Substitutions in a minibinder against a DUF4352 domain-containing protein

The target is a DUF4352 domain-containing protein from Halobacteria.

Target sequence: MHRRRVLGSVAGGLGMLLAGCGGSTVSGAVVSNDTPLSIAFEHAIQGTPSGTRLLVDVTAENTGSEPVTPDGEVPKLSCTFLDGAGRTLHRSGVQPVEPIAAGDSVAFQFQLGTQVSDVTRYELVGELVQEQD

Starting binder sequence: EKSISFSFNLKDRENYEVKLSKGKKPVEVRVSFDGDILTVRVLPISPSDSKIKSIIVAVDGDNVTVTVIFAQ

Modelled complex:
Amino acid sequence: MHRRRVLGSVAGGLGMLLAGCGGSTVSGAVVSNDTPLSIAFEHAIQGTPSGTRLLVDVTAENTGSEPVTPDGEVPKLSCTFLDGAGRTLHRSGVQPVEPIAAGDSVAFQFQLGTQVSDVTRYELVGELVQEQD
Amino acid sequence: EKSISFSFNLKDRENYEVKLSKGKKPVEVRVSFDGDILTVRVLPISPSDSKIKSIIVAVDGDNVTVTVIFAQ
Repeated sequence: MHRRRVLGSVAGGLGMLLAGCGGSTVSGAVVSNDTPLSIAFEHAIQGTPSGTRLLVDVTAENTGSEPVTPDGEVPKLSCTFLDGAGRTLHRSGVQPVEPIAAGDSVAFQFQLGTQVSDVTRYELVGELVQEQD
Repeated sequence: EKSISFSFNLKDRENYEVKLSKGKKPVEVRVSFDGDILTVRVLPISPSDSKIKSIIVAVDGDNVTVTVIFAQ
């Protein structure tokens, strides 16, 4: 079983590129979303005494009028952190297995606490994944 | 307190099924790998009034901490 990344152009997928606000050159995009949820995101770079941390805040909202239920297919939200050469530094996905009522949302935060200076881009993917129970 | 967390190491490459309980907010967290792709699946343990508000995945080198925040 193989998963495929979206390898097409992502130039129009920037969520917010206000480099002056955060002093950051990191950009992000939702490169695909096959879920019924609306995906919003923002990021921050946080300096701490122990080092630099990149935080990607994602809100998945059910803006429809019907609940989103995990009936055999479960929404998965993935975040991929990439360097300037397009190499994957880390990728993880999260699946909240519970219904999301109309008008409700679930938040996800993807934190990276190492190699943050190497990150130039992050890519968000929403997909429905068949569960084999 | 309305959050539960646990940590694991990426180098272990283990599938985990961990039942976490703090007070009356039990969840099951399943960690699996598909190649190099980490997947964290969070399931409330029924019957429960634990609504999951947010899930945090924090990666510090090889150490991963998963935090589940409940509404209420």

All structures and binding outcomes here are computed predictions, not measurements.

Design 1 makes V42→M, L43→V and V59→Y in the starting binder, the initial incumbent. V42 forms backbone hydrogen bonds with target Q95 and V97, L43 rests on V97, and V59 lies against target H90 and L112. The combination is predicted to weaken binding. Y59 adds contact with target S92, but M42 loses its backbone bonds and V43 only grazes V97, so frayed strand pairing may be the cost.

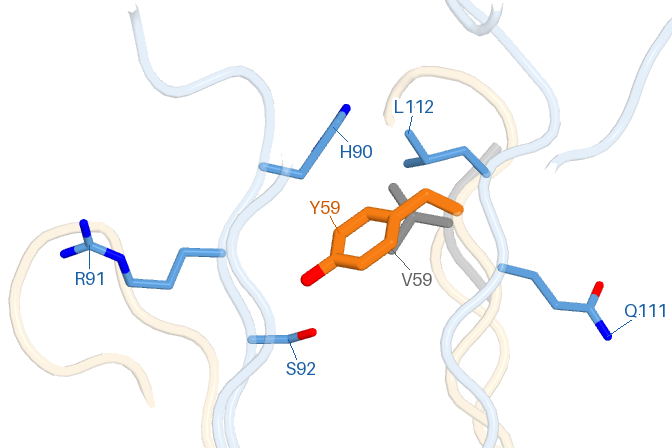
V59→Y beside target H90, S92 and L112, with the old side chain gray, the new one orange and target residues blue. These views use one predicted model apiece and draw its polar contacts as dashes; the text goes by what most predictions agree on, which may be fewer bonds.

Design 2 pairs I52→E with I56→Y. Binder I52, in a loop, touches target E98 and hydrogen-bonds to it through its backbone, while I56, in strand 5, meets target Q109 and Q111. This design is predicted to bind far more weakly. It cannot be placed reliably on the target; repulsion between E52 and E98 is one possible cause.

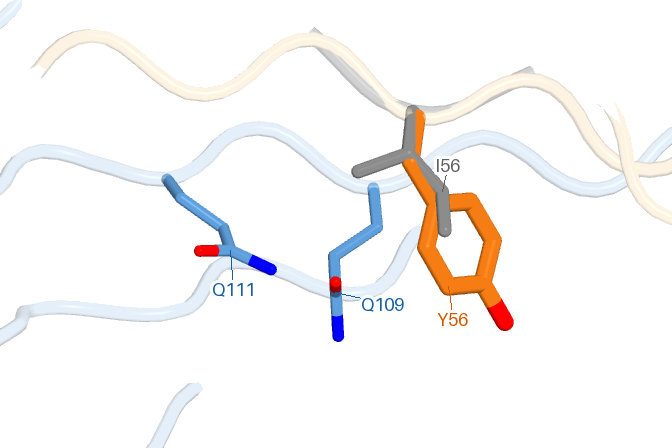
I56→Y with target Q109 and Q111.

Design 3 carries only I55→W. In binder strand 5, I55 sits on a hydrophobic patch of target V94, P96 and F108. The substitution is predicted to be damaging. W55 keeps the patch and reaches target Q95, but binder V42 loses its backbone bonds and L38 leaves target S92. The bulky ring probably pushes neighboring strand 4 out of place.

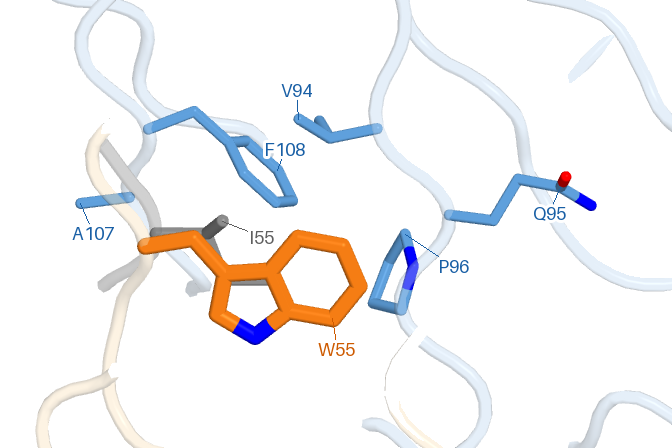
I55→W among target V94, Q95, P96 and F108.

Design 4 combines R41→S, P44→V and V57→R. In binder strand 4, R41 lies along target Q95 and V97 and forms a salt bridge with D133, and P44 touches target E98. Binder V57 pairs its backbone with target Q109 and Q111. Much weaker binding is predicted, with no dependable placement. Losing the salt bridge or forcing arginine toward target V94 and F110 could each contribute.

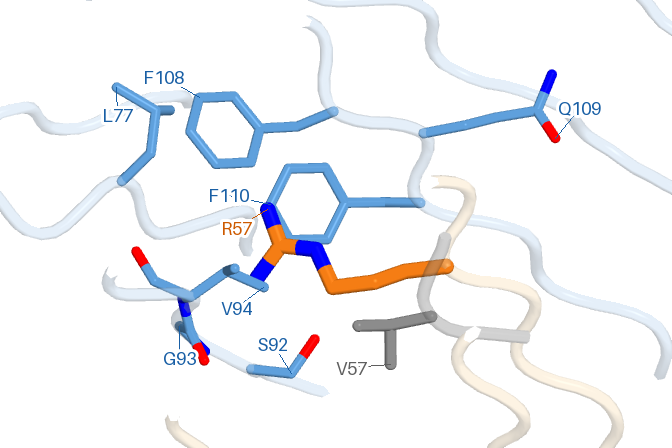
V57→R laid onto the incumbent's pose, near target S92, V94, F108 and F110.

Design 5 introduces I37→R, L38→F and V57→L. Binder I37 touches target R91, L38 touches target S92 and bonds to the G93 backbone, and V57 pairs with target Q109 and Q111. The set is predicted to be severely damaging. No trustworthy complex emerges, so charge repulsion at R91 and crowding by the larger side chains remain guesses.

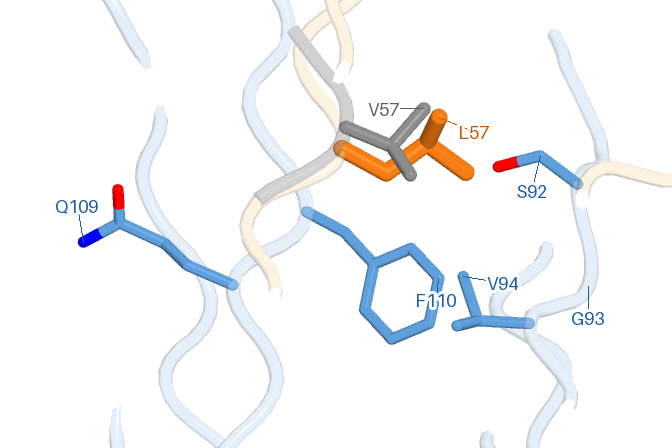
V57→L superimposed on the incumbent's pose, near target S92, G93, V94 and F110.

Design 6 has P44→R, K53→Q and I55→V. Binder P44 meets target E98, K53 pairs with the backbone of target A107, and I55 covers the hydrophobic patch. These substitutions are predicted to be tolerated, with no clear gain, and the incumbent stays. R44 only brushes target V97 and E98, Q53 keeps the pairing, and V55 retains target V94 and its backbone bonds. A smaller branched hydrophobe seems adequate at 55, at least in this company.

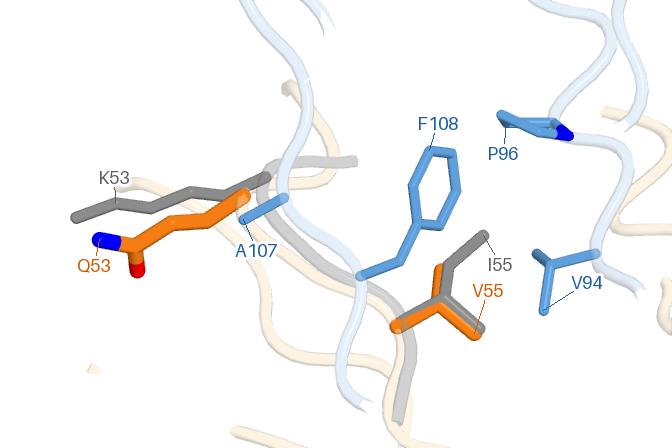
I55→V and K53→Q with target V94, P96, A107 and F108.

Design 7 makes I55→D alone, replacing the binder side chain that covers target V94, P96 and F108. It is predicted to weaken binding sharply. The binder's position becomes uncertain, plausibly because a carboxylate would have to shed water against a nonpolar surface that offers no compensating charge.

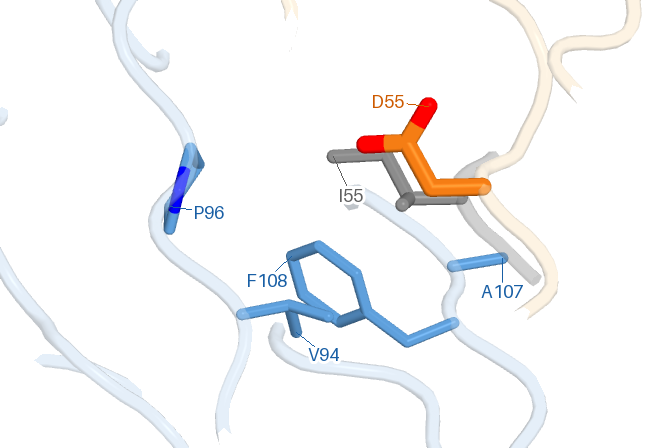
I55→D beside target V94, P96 and F108.

Design 8 joins I37→L with V59→A. Binder I37 leans on target R91, and V59 on target H90 and L112. The design is predicted to bind more tightly and becomes the incumbent. L37 now reaches target S92 as well as R91. A59 gives up L112 but keeps H90 and its backbone bonds to target Q111 and G113. A closer fit at 37 or less crowding at 59 could be responsible.

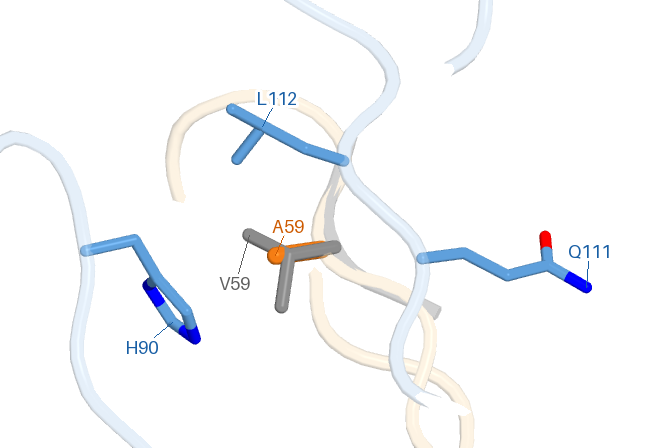
V59→A with target H90, Q111 and L112.

Design 9 adds S5→T, V29→I and L43→K. Binder S5 and V29, in strands 1 and 3, make no lasting contact with the target, while L43 rests on target V97. Together they are predicted to be advantageous and are carried forward. K43 still lies on V97, and binder I52 gains target P96. However, binder R30 loses a salt bridge to target D133, P44 leaves target E98, and I56 leaves target Q111. These mixed shifts do not explain the gain.

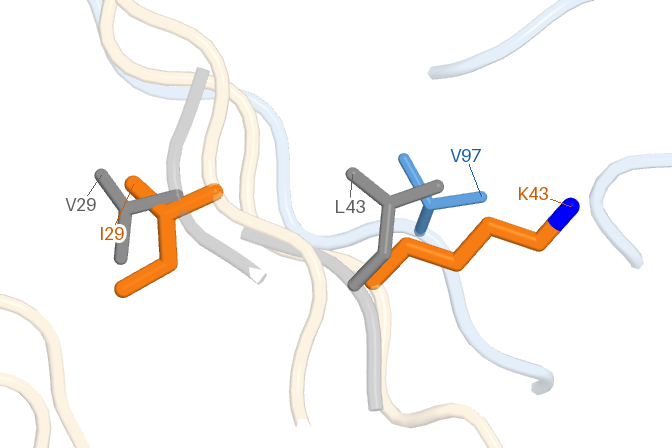
L43→K and V29→I, with target V97.

Design 10 makes I55→Q, where the incumbent's isoleucine contacts target V94, P96 and F108. Binding is predicted to weaken. Q55 holds its backbone bonds but keeps only F108 of the patch. Binder V42 comes unpaired, and binder K51 loses a salt bridge with target D104. A polar amide appears to be a poor cover for this surface, even without a charge.

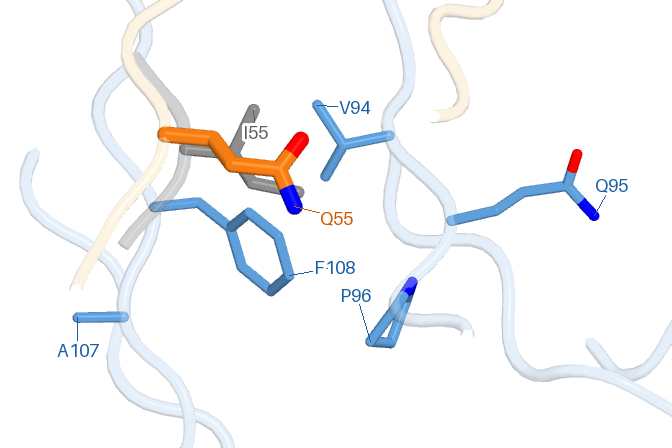
I55→Q near target V94, Q95, P96 and F108.

Design 11 brings together D36→I, V40→T and D60→S. Binder D36 and D60 form salt bridges with target R91 and R53, respectively, and V40 pairs its backbone with target G93 and Q95. The result is predicted to bind much more weakly, and no reliable contacts can be read. Removing the acidic partners of those arginines is a plausible cause, as is adding a hydroxyl midway along the paired strand.

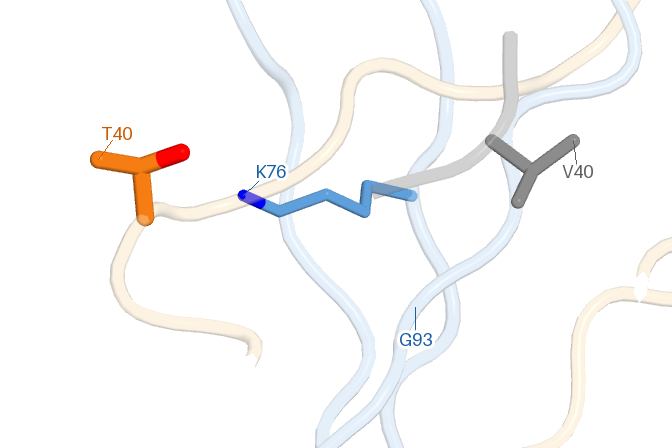
V40→T laid onto the incumbent's pose, with target K76 and G93.

Design 12 contains I52→F, K53→Y and V57→Q. Binder I52 touches target P96 and E98, K53 pairs with target A107, and V57 with target Q109 and Q111. The combination is predicted to be strongly damaging. Q57 gains hydrogen bonds to target S92 and G93 and touches F110. Yet F52 loses the backbone bond to E98, binder V42 loses its bond to target Q95, and I55 slips off target P96. The new polar contacts apparently cannot offset a disturbed fit.

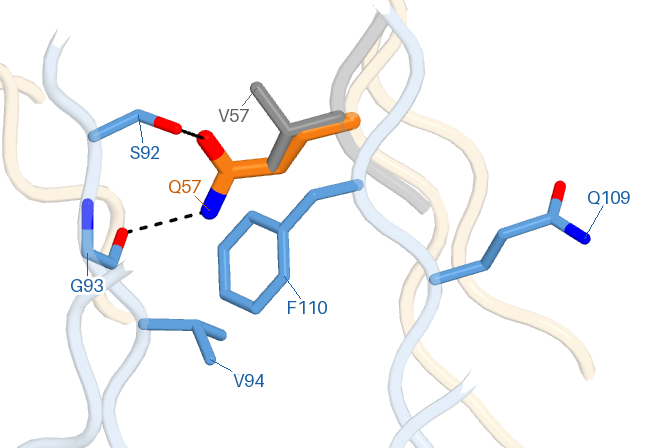
V57→Q among target S92, G93, V94 and F110.

Design 13 makes I52→W, S54→H and I56→T. Binder I52 lies against target P96 and E98, S54 against target A107, and I56 against target Q109. It is predicted to bind more weakly than the incumbent. H54 adds target Q109 and T56 adds Q111, but the backbone bond to E98 and the contact of binder I55 with P96 vanish again. That echo of design 12 suggests that an aromatic ring fits poorly at 52.

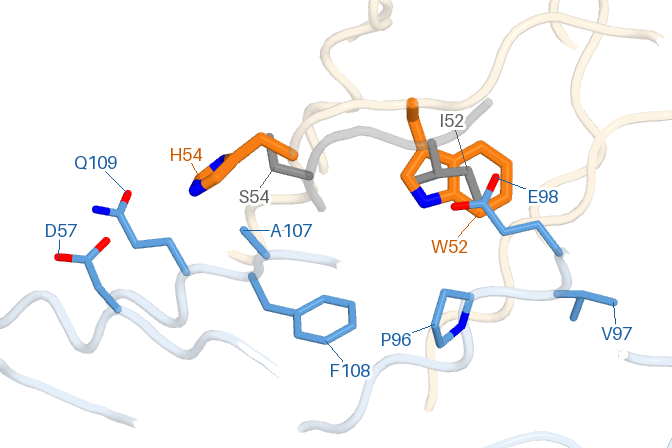
I52→W and S54→H with target P96, E98, A107 and Q109.

Design 14 consists of K25→L, in binder strand 3, where the lysine has no persistent target contact. The substitution is predicted to strengthen binding, giving a new incumbent. L25 also stays clear of the target, so contacts offer no explanation. Leucine may favor the binder's own strand structure.

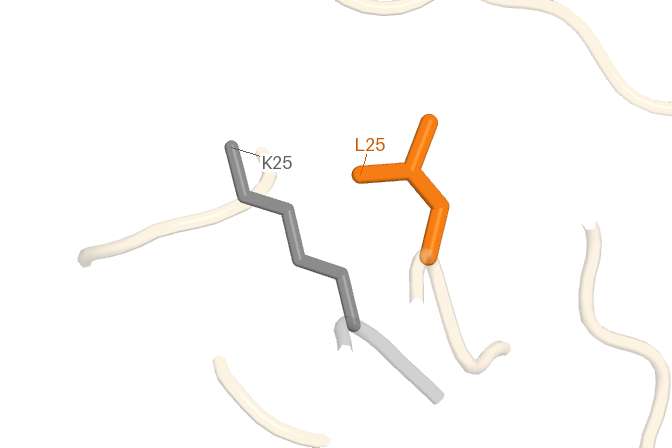
K25→L, with no target residue close enough to draw.

Design 15 combines F6→L, L10→K and the reversion K43→L. Binder F6, in strand 1, has no steady target partner, loop residue L10 skims target H90, and K43 lies on target V97. Weaker binding is predicted. K10 hydrogen-bonds to H90 and binder P44 regains target E98, but R41 loses target V97 and I52 loses target P96. The shifts at 44 and 52 reverse those of design 9, hinting at a role for K43 without isolating it.

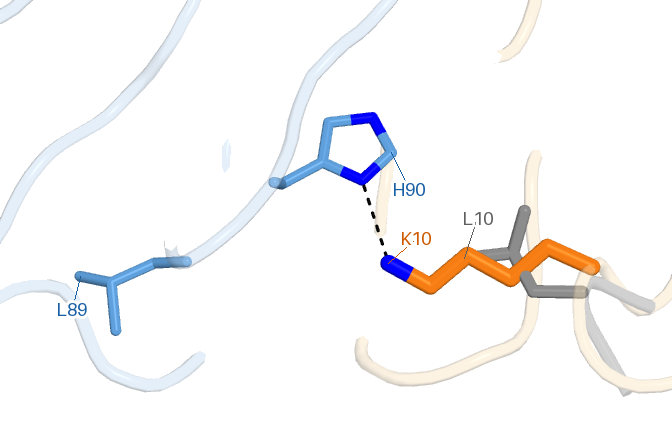
L10→K beside target L89 and H90.

Design 16 makes F6→E alone, at a binder position without sustained target contact. The substitution is predicted to be damaging. E6 does not engage the target either, leaving the contacts uninformative. The phenylalanine may support the binder's fold, which would also fit the result with leucine in design 15.

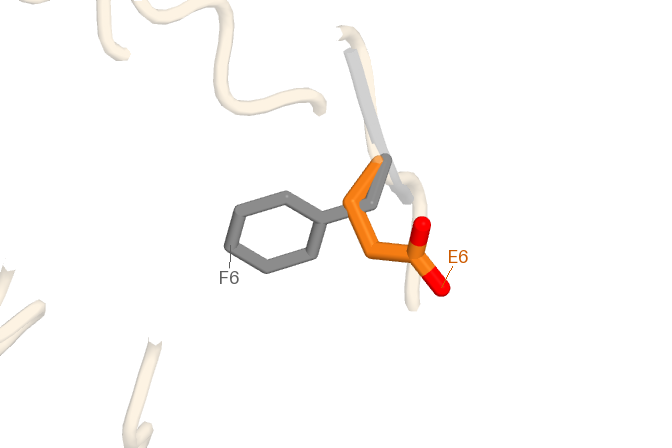
F6→E, with no target residue near enough to show.

Design 17 introduces K2→I, L10→V and P26→E. Binder K2 and P26, in strands 1 and 3, have no regular target contact, and L10 lightly touches target H90. This design is predicted to bind more tightly and replaces the incumbent. None of the new residues contacts the target steadily, but binder P44 regains target E98, and binder K51 gains a salt bridge to E98 and a hydrogen bond to the target P99 backbone. An indirect adjustment of the fold may be at work, with no single substitution clearly responsible.

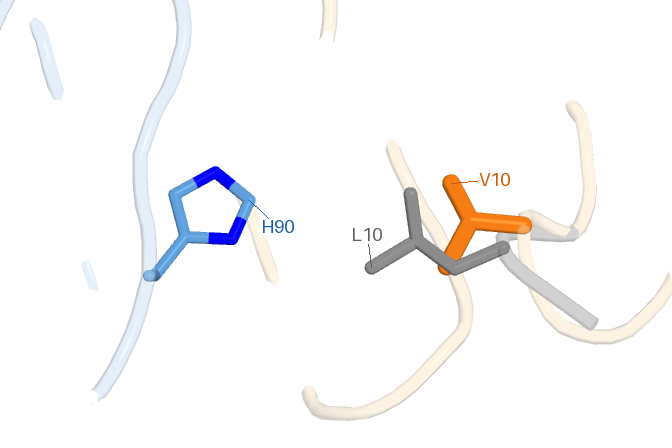
L10→V with target H90.

Design 17 is the best overall. It carries K2→I, S5→T, L10→V, K25→L, P26→E, V29→I, I37→L, L43→K and V59→A, and is predicted to bind far more tightly than the starting binder, with a confidently modelled interface.

Final binder sequence: EISITFSFNVKDRENYEVKLSKGKLEVEIRVSFDGDLLTVRVKPISPSDSKIKSIIVAADGDNVTVTVIFAQ

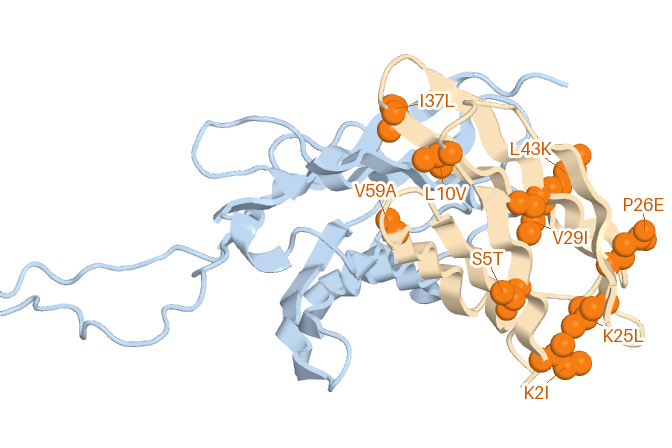
The final complex, with the target pale blue, the binder pale orange and side chains that differ from the start as orange spheres.

The predictions favor a binder that pairs its strands with the target's. Binder L38, V40 and V42 bond to the target backbone from R91 to V97, and binder K53, I55, V57 and A59 do so from A107 to G113. Position 55 suits a branched hydrophobe, isoleucine or perhaps valine, over target V94, P96 and F108; tryptophan, glutamine and especially aspartate are predicted to weaken binding. Valine at 40, 42 and 57, isoleucine at 52, leucine at 37 and 38, lysine at 43 and alanine at 59 are also favored, though that evidence comes from combined substitutions.

Around this core, the favored design matches charges: binder D36 and D60 meet target R91 and R53, and binder R41 and K51 meet target E131 and E98. Away from the interface, the predictions prefer phenylalanine at binder position 6 and leucine at 25. They disfavor designs with larger side chains at 57, aromatic or acidic ones at 52, or new side-chain contacts gained at the expense of backbone hydrogen bonds.